# Substitutions in a nanobody against a bacterial WYL domain-containing protein

The binder covers a patch of strands and loops on a bacterial WYL domain-containing protein. Two aromatic side chains lie in this patch, with acidic residues and glycine-containing loops around them. The binder is a nanobody (VHH) that reaches this surface with its three CDR loops and part of its framework.

Target sequence: MVNTHDLIAQAIREKKQITAYYQDYFREMCPHALGTKKGKPQALFYQFGGESSKGQVFPGSDTNWRCIPIEGLVGVTIREGEWYTANNHSRAQTCIDYIEVEVSI

Starting binder: DVQLQASGGGSVQAGGSLRLSCVASQNISNFKAMGWYRQVPGSQRERVALILNGQIFYAGSVEGRFTISRDNAKNSIYLQMNNLKPEDSAVYYCRAYVGSSYWGQGTQVTVSS

A model of the two together, with the target as the first chain:
Amino acid sequence: MVNTHDLIAQAIREKKQITAYYQDYFREMCPHALGTKKGKPQALFYQFGGESSKGQVFPGSDTNWRCIPIEGLVGVTIREGEWYTANNHSRAQTCIDYIEVEVSI
Amino acid sequence: DVQLQASGGGSVQAGGSLRLSCVASQNISNFKAMGWYRQVPGSQRERVALILNGQIFYAGSVEGRFTISRDNAKNSIYLQMNNLKPEDSAVYYCRAYVGSSYWGQGTQVTVSS
Repeated sequence: MVNTHDLIAQAIREKKQITAYYQDYFREMCPHALGTKKGKPQALFYQFGGESSKGQVFPGSDTNWRCIPIEGLVGVTIREGEWYTANNHSRAQTCIDYIEVEVSI
Repeated sequence: DVQLQASGGGSVQAGGSLRLSCVASQNISNFKAMGWYRQVPGSQRERVALILNGQIFYAGSVEGRFTISRDNAKNSIYLQMNNLKPEDSAVYYCRAYVGSSYWGQGTQVTVSS
């Protein structure tokens, strides 16, 4: 069984979408970076679909960036699809202390 | 718009079994996620069982005792609860995701020692 870390790393390298549950919400996301934060595996996602505690999520909203400890993800699946991102992810730079894998521009 | 109708709760002695049912108002074959949650007064709802993208996940406290299943022909999901314990007492809710989240009405499960 391929673990969550390796699936996210693969999706980053191949620019594939991730679906998963996080904090009991279904999330459709594009992973941008994977690494560690304070010694724990963590990843930066752009959520373009699904839900959050604030309701349905659409591309281009105010709060698309997600900084997620990957141990909290359930049922991670990678899939083909349109790549979603935004140019304004400066606050996402505090998400990961040591980057292991990140998307290529 | 999806309506979910949960049923099958009741009172049972410890070690007993119950089967909860949740009937959807439409075809469930294309639902992305379906699951059961439970809530004790004063606490947040806890996920008990989840079907997500064809995979099944359980909370650790119920694994091996509870089984989630679905029957697409009856637009239903089920929770078979075996070897029930007093700490399983709660209101149980079904939930589905298809574009948005929908919740069923709760059904009370009470397990006496």

All structures and binding outcomes here come from computer models, and none is measured. Numbering is sequential along each chain, with no antibody scheme applied. Each mutant is made from the running best, initially the starting binder.

## 1. L52P, F57W, Y97F, S100F

In CDR2, L52 packs against target A20, Y21, F26 and G75, and F57 against V74 and G75. In CDR3, Y97 rests on target F26, G50 and E51, while S100 grazes E51 and Q56. If all four substitutions are applied, binding is predicted to go down. The mutant has no reliable pose, so no single substitution can be blamed, and none is kept.

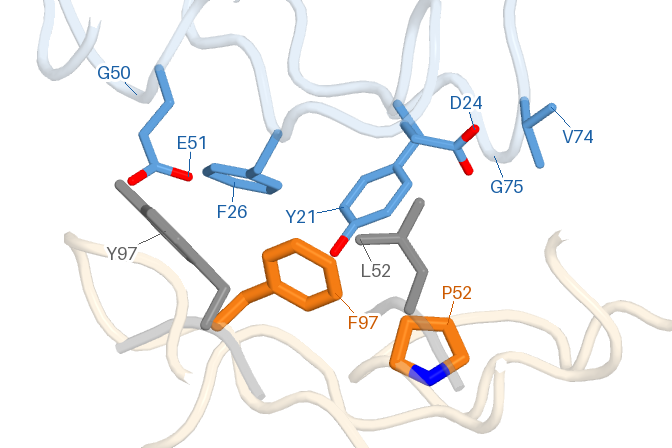
L52P and Y97F overlaid on the earlier pose, with old side chains gray, new ones orange and target residues, including Y21, F26 and G75, blue. Only one of the repeated predictions is pictured each time, with dashes for its possible hydrogen bonds; some don't hold up in repeat predictions, and the text doesn't count them.

## 2. Y97R

Arginine replaces the CDR3 ring lying against target F26, G50 and E51. Predicted binding by the Y97R mutant trails that of the running best. The model cannot place it confidently. A long, charged side chain may be a poor partner for target F26, despite the acidic E51 nearby.

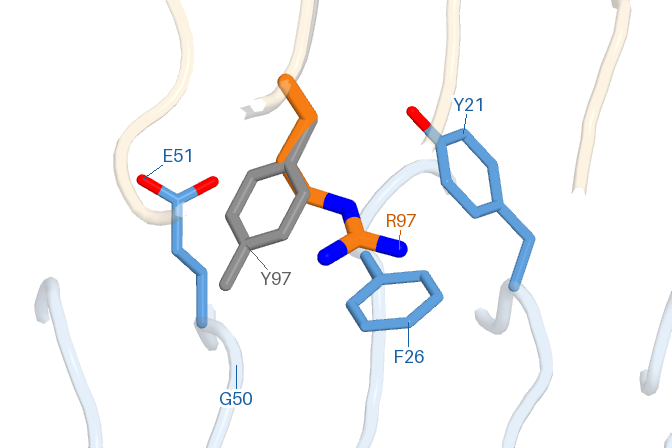
Y97R superimposed on the earlier pose, near target F26, G50 and E51.

## 3. Y97R, S100R

The same Y97 substitution is paired with arginine at S100, which only brushes target E51 and Q56. Introduced together, they compromise the predicted affinity. The pose is again uncertain, and the second arginine does not rescue the first.

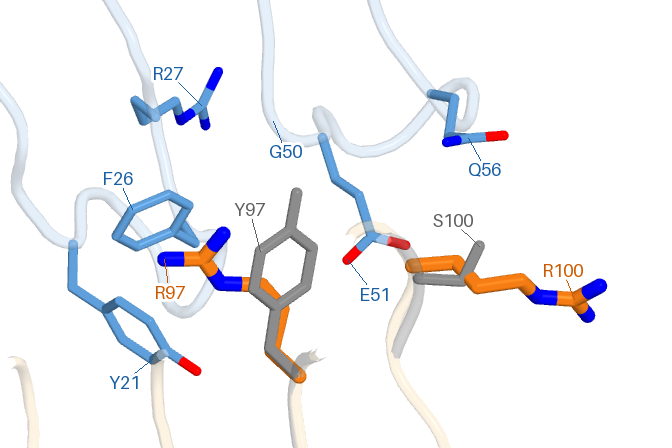
Y97R and S100R overlaid on the earlier pose, near target F26, E51 and Q56.

## 4. R95K

R95 in CDR3 hydrogen-bonds to the backbone of target D24. R95K on the binder: predicted binding is up against the running best. Lysine makes the same bond, so the contacts do not explain the gain. R95K is carried forward.

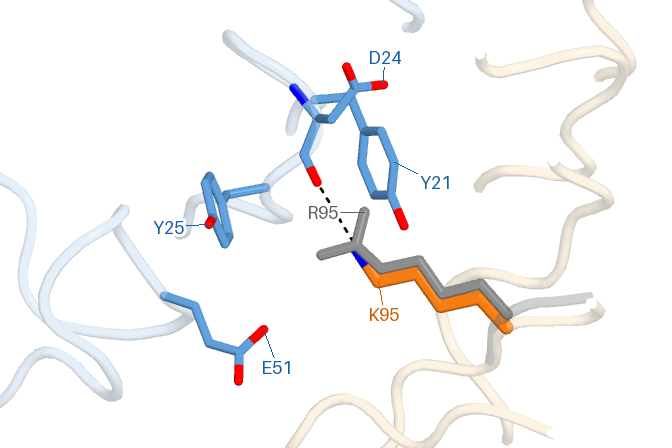
R95K beside target Y21, D24 and E51.

## 5. S100K

In the running best, S100 hydrogen-bonds to target Q56. According to the prediction, the S100K mutant binds better. Lysine trades that bond for packing against Q56, and its charge may suit the neighborhood of target E51, although no salt bridge appears. S100K is kept.

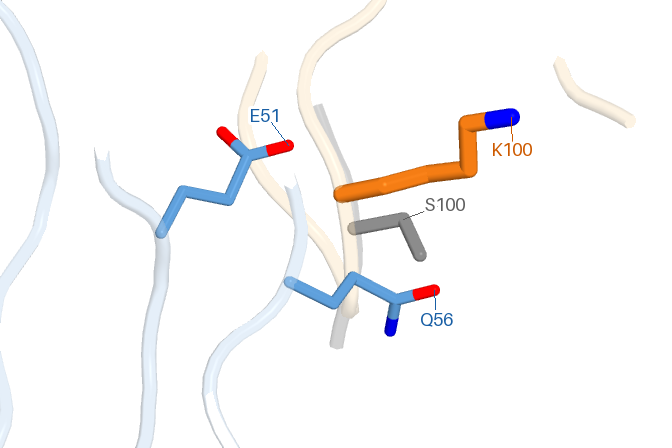
S100K with target E51 and Q56.

## 6. N53Y

N53 in CDR2 hydrogen-bonds to the strand residue T19 of the target. With N53Y applied, binding is expected to drop sharply. Tyrosine packs on target T19 and F26, and binder K32 gains a salt bridge to target E28, but the hydrogen bond is gone. A small polar partner for T19 probably matters more than these additions.

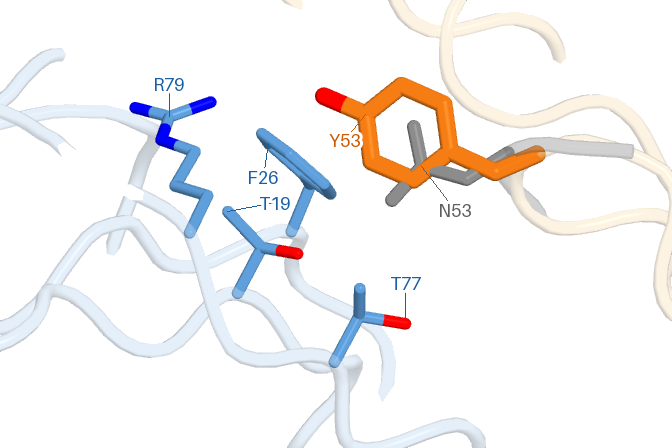
N53Y among target T19, F26 and T77.

## 7. S101N

S101 in CDR3 holds target E51 with two hydrogen bonds, one from its backbone and one from its side chain. Modeled binding by the S101N mutant falls far behind that of the running best. No dependable pose emerges. The short hydroxyl may meet the carboxylate in a geometry that a longer amide cannot copy.

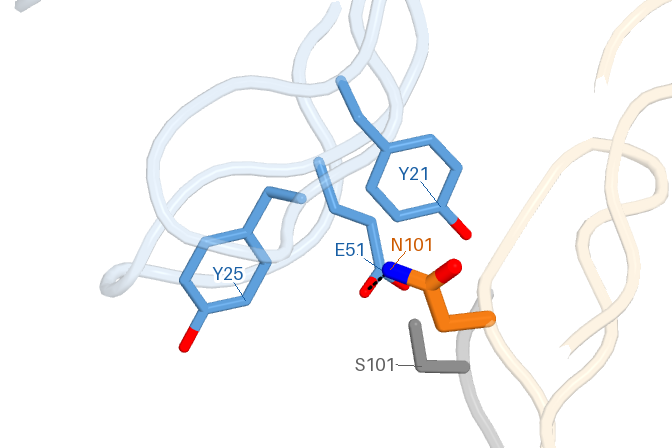
S101N with target Y21, Y25 and E51.

## 8. Y97N

A small amide replaces the tyrosine that packs on target F26, G50 and E51. Introduced alone, Y97N lowers the predicted affinity. Asparagine still touches F26 and hydrogen-bonds to E51, but leaves G50. In the framework, R47 gains packing on target Y21 while Y37 loses its packing on target D24. The lost packing may outweigh the gains in this background.

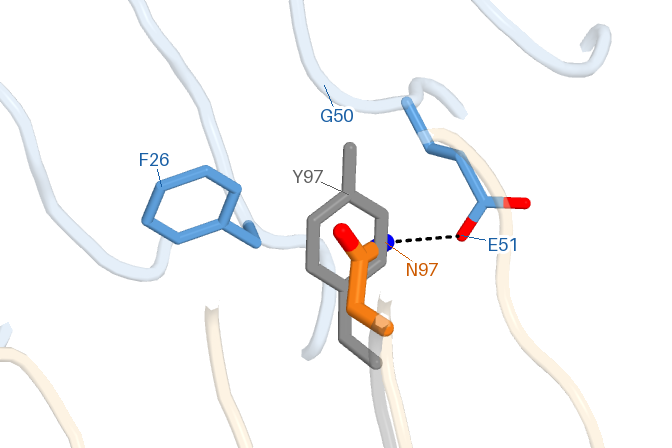
Y97N against target F26, G50 and E51.

## 9. K32D, L52I, F57V, Y97N

K32 in CDR1 touches target F26. L52 covers target A20, Y21, F26 and G75, F57 covers V74 and G75, and Y97 covers F26, G50 and E51. These four substitutions on the binder: computed binding is up, and all are carried forward.

D32 stays on target F26, while I52 and V57 keep their predecessors' contacts except G75. N97 now packs on target Y21 and F26 and hydrogen-bonds to Y21. Binder N53 gains a bond to the target G75 backbone and packing on T77, and binder R47 reaches target Y21. Smaller side chains may let CDR2 settle closer, though no substitution can be credited individually. The cost of Y97N is either offset or dependent on its neighbors.

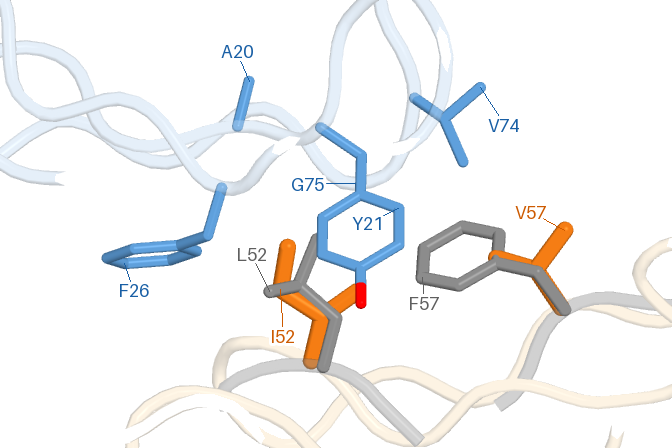
L52I and F57V over target A20, Y21, F26, V74 and G75.

## 10. D32N, Q55R, N97Y, K100T

D32 touches target F26, N97 engages Y21 and F26, and K100 lies against E51 and Q56. Q55 in CDR2 packs on target G75 and hydrogen-bonds to T77 and the V76 backbone. The prediction has this mutant binding far worse than the running best. It has no trustworthy pose. Disturbing Q55's bonds could contribute, but the four effects cannot be separated.

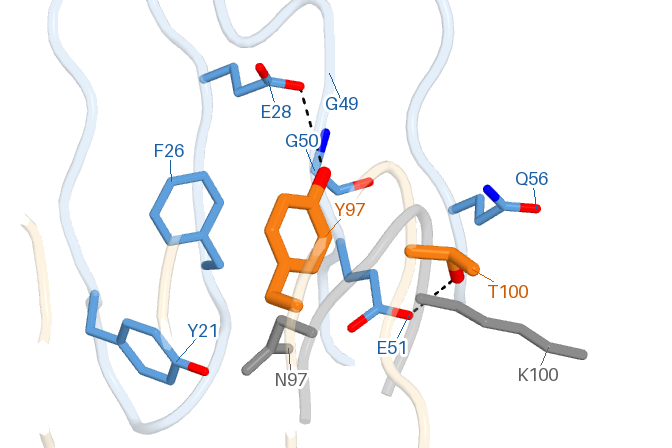
N97Y and K100T near target Y21, F26, E51 and Q56.

## 11. I52F, K95Y, G99H, S101Y

I52 packs on target A20, Y21 and F26, while K95, G99 and S101 hydrogen-bond to the target's D24 backbone, Q56 and E51, respectively. If all four become aromatic, binding is predicted to fall steeply. The model finds no convincing placement. Crowding and lost hydrogen bonds are both plausible causes.

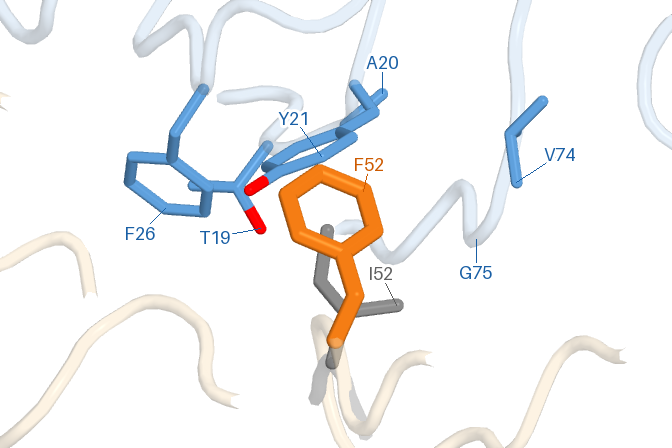
I52F laid onto the earlier pose, near target A20, Y21 and F26.

## 12. Q55E, K95R

Q55 engages target G75, V76 and T77, and K95 bonds to the target D24 backbone. Predicted binding by this double mutant trails the running best by a wide margin. E55 makes only a hydrogen bond to the G75 backbone. R95 keeps its D24 bond and adds a hydrogen bond to target Y21 and a salt bridge to E51, yet binder Y37, R47 and K100 each lose a packing contact. Arginine may shift the interface, and glutamate lacks glutamine's amide donor. Either could account for the loss.

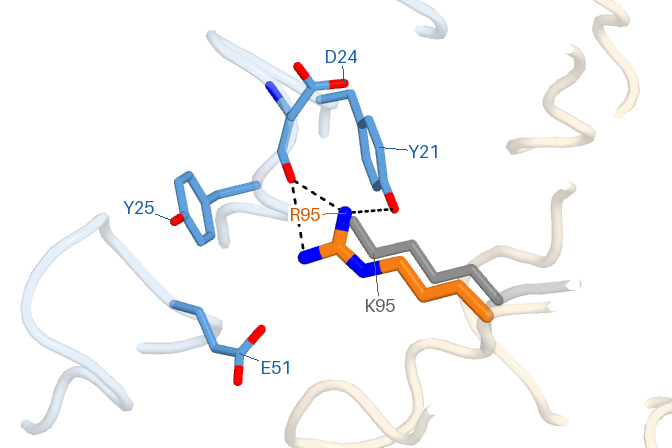
K95R with target Y21, D24 and E51.

## 13. N53S, N97T

N53 hydrogen-bonds to target T19 and the G75 backbone and packs on T77. N97 bonds to target Y21 and packs on Y21 and F26. Introduced into the binder, the pair improves predicted affinity, and both are kept. S53 retains T19 and T77, while T97 touches only F26. The shorter contact list does not explain the gain, though the T19 bond notably survives.

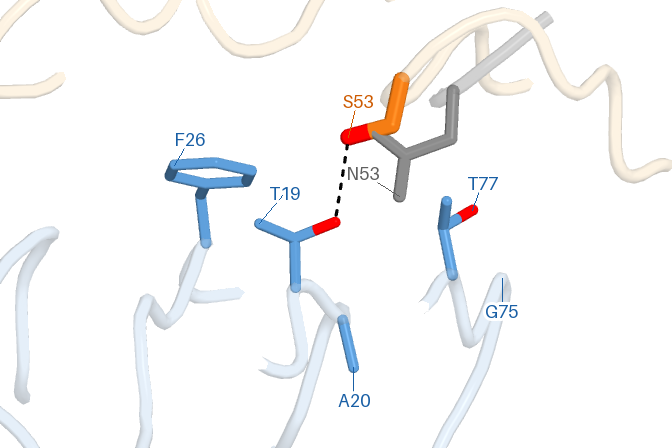
N53S near target T19, G75 and T77.

## 14. V57R

V57 in CDR2 packs against target V74. V57R on the binder: expected binding is far down against the running best. The pose becomes unreliable. Valine and the original phenylalanine both offer V74 a nonpolar surface, which a flexible, charged side chain probably supplies poorly.

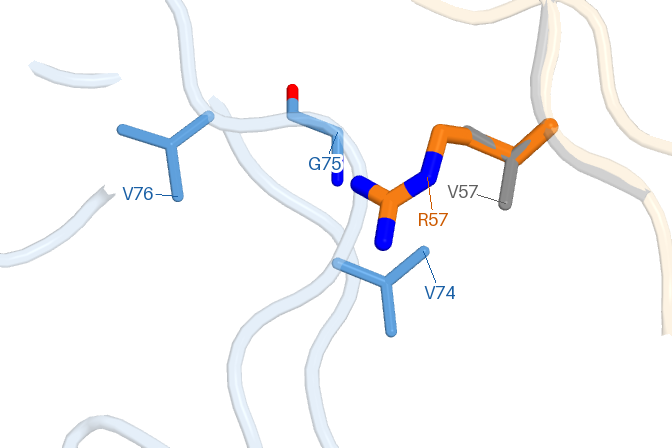
V57R superimposed on the earlier pose, near target V74, G75 and V76.

## 15. Q55N

Q55 packs on target G75 and hydrogen-bonds to T77 and the V76 backbone. According to the prediction, the Q55N mutant binds about as well as the running best. The shorter amide keeps the T77 bond and moves its backbone bond to G75, suggesting that either length serves. Q55 stays.

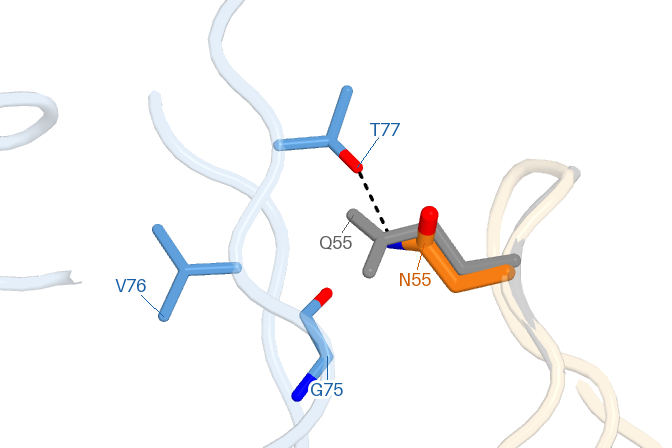
Q55N along target G75, V76 and T77.

## 16. I52Y

I52 sits against target A20, Y21 and F26. If I52Y is applied, binding is predicted to go down sharply. No confident complex results. A space that accepts leucine or isoleucine is probably too tight for a rigid ring with a polar tip.

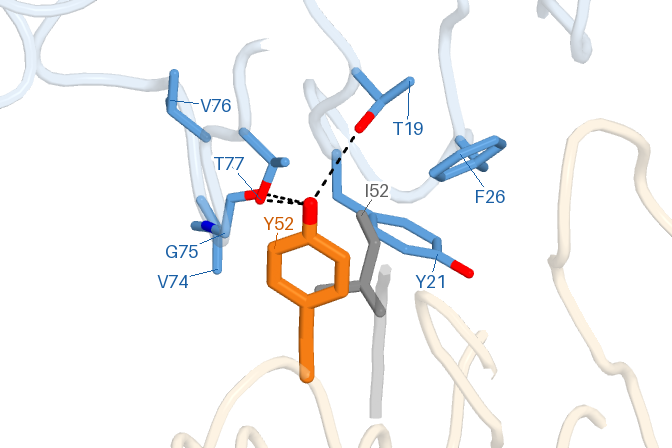
I52Y overlaid on the earlier pose, near target Y21, F26 and G75.

## The best design

Mutant 13 is the overall best, carrying K32D, L52I, N53S, F57V, R95K, Y97T and S100K. It is predicted to bind far better than the starting binder, with moderate confidence in the modeled interface.

Final binder: DVQLQASGGGSVQAGGSLRLSCVASQNISNFDAMGWYRQVPGSQRERVALIISGQIVYAGSVEGRFTISRDNAKNSIYLQMNNLKPEDSAVYYCKATVGKSYWGQGTQVTVSS

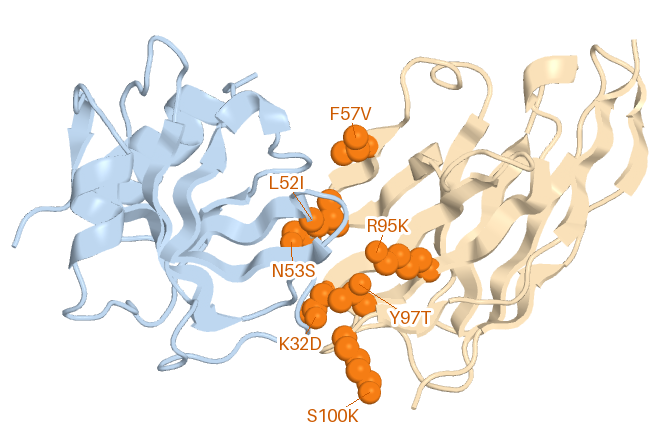
The whole final complex, with the target pale blue, the binder pale orange and side chains that differ from the start as orange spheres.

## What this target wants

The predictions favor compact side chains around target Y21 and F26. Binder L50 and I52 supply aliphatic packing, T97 and D32 touch F26, and V57 covers target V74 nearby. Small residues at 97 are favored only alongside other substitutions, and D32, never tested alone, sits near the like charge of target E28.

Polar anchors surround this core. Target D24 takes a hydrogen bond from binder Y37 and a salt bridge from R47, neither of which is varied, plus a backbone bond from position 95, where lysine is preferred. The models also favor a small polar residue at 53 for target T19, a neutral amide at 55 for the target's G75–T77 stretch, lysine over serine at 100, and serine at 101 for target E51.

The predictions argue against tyrosine at 52 or 53, arginine at 57 or 97, and asparagine at 101. Extra contacts are a poor guide by themselves, since both mutants that gain a salt bridge are predicted to bind far worse.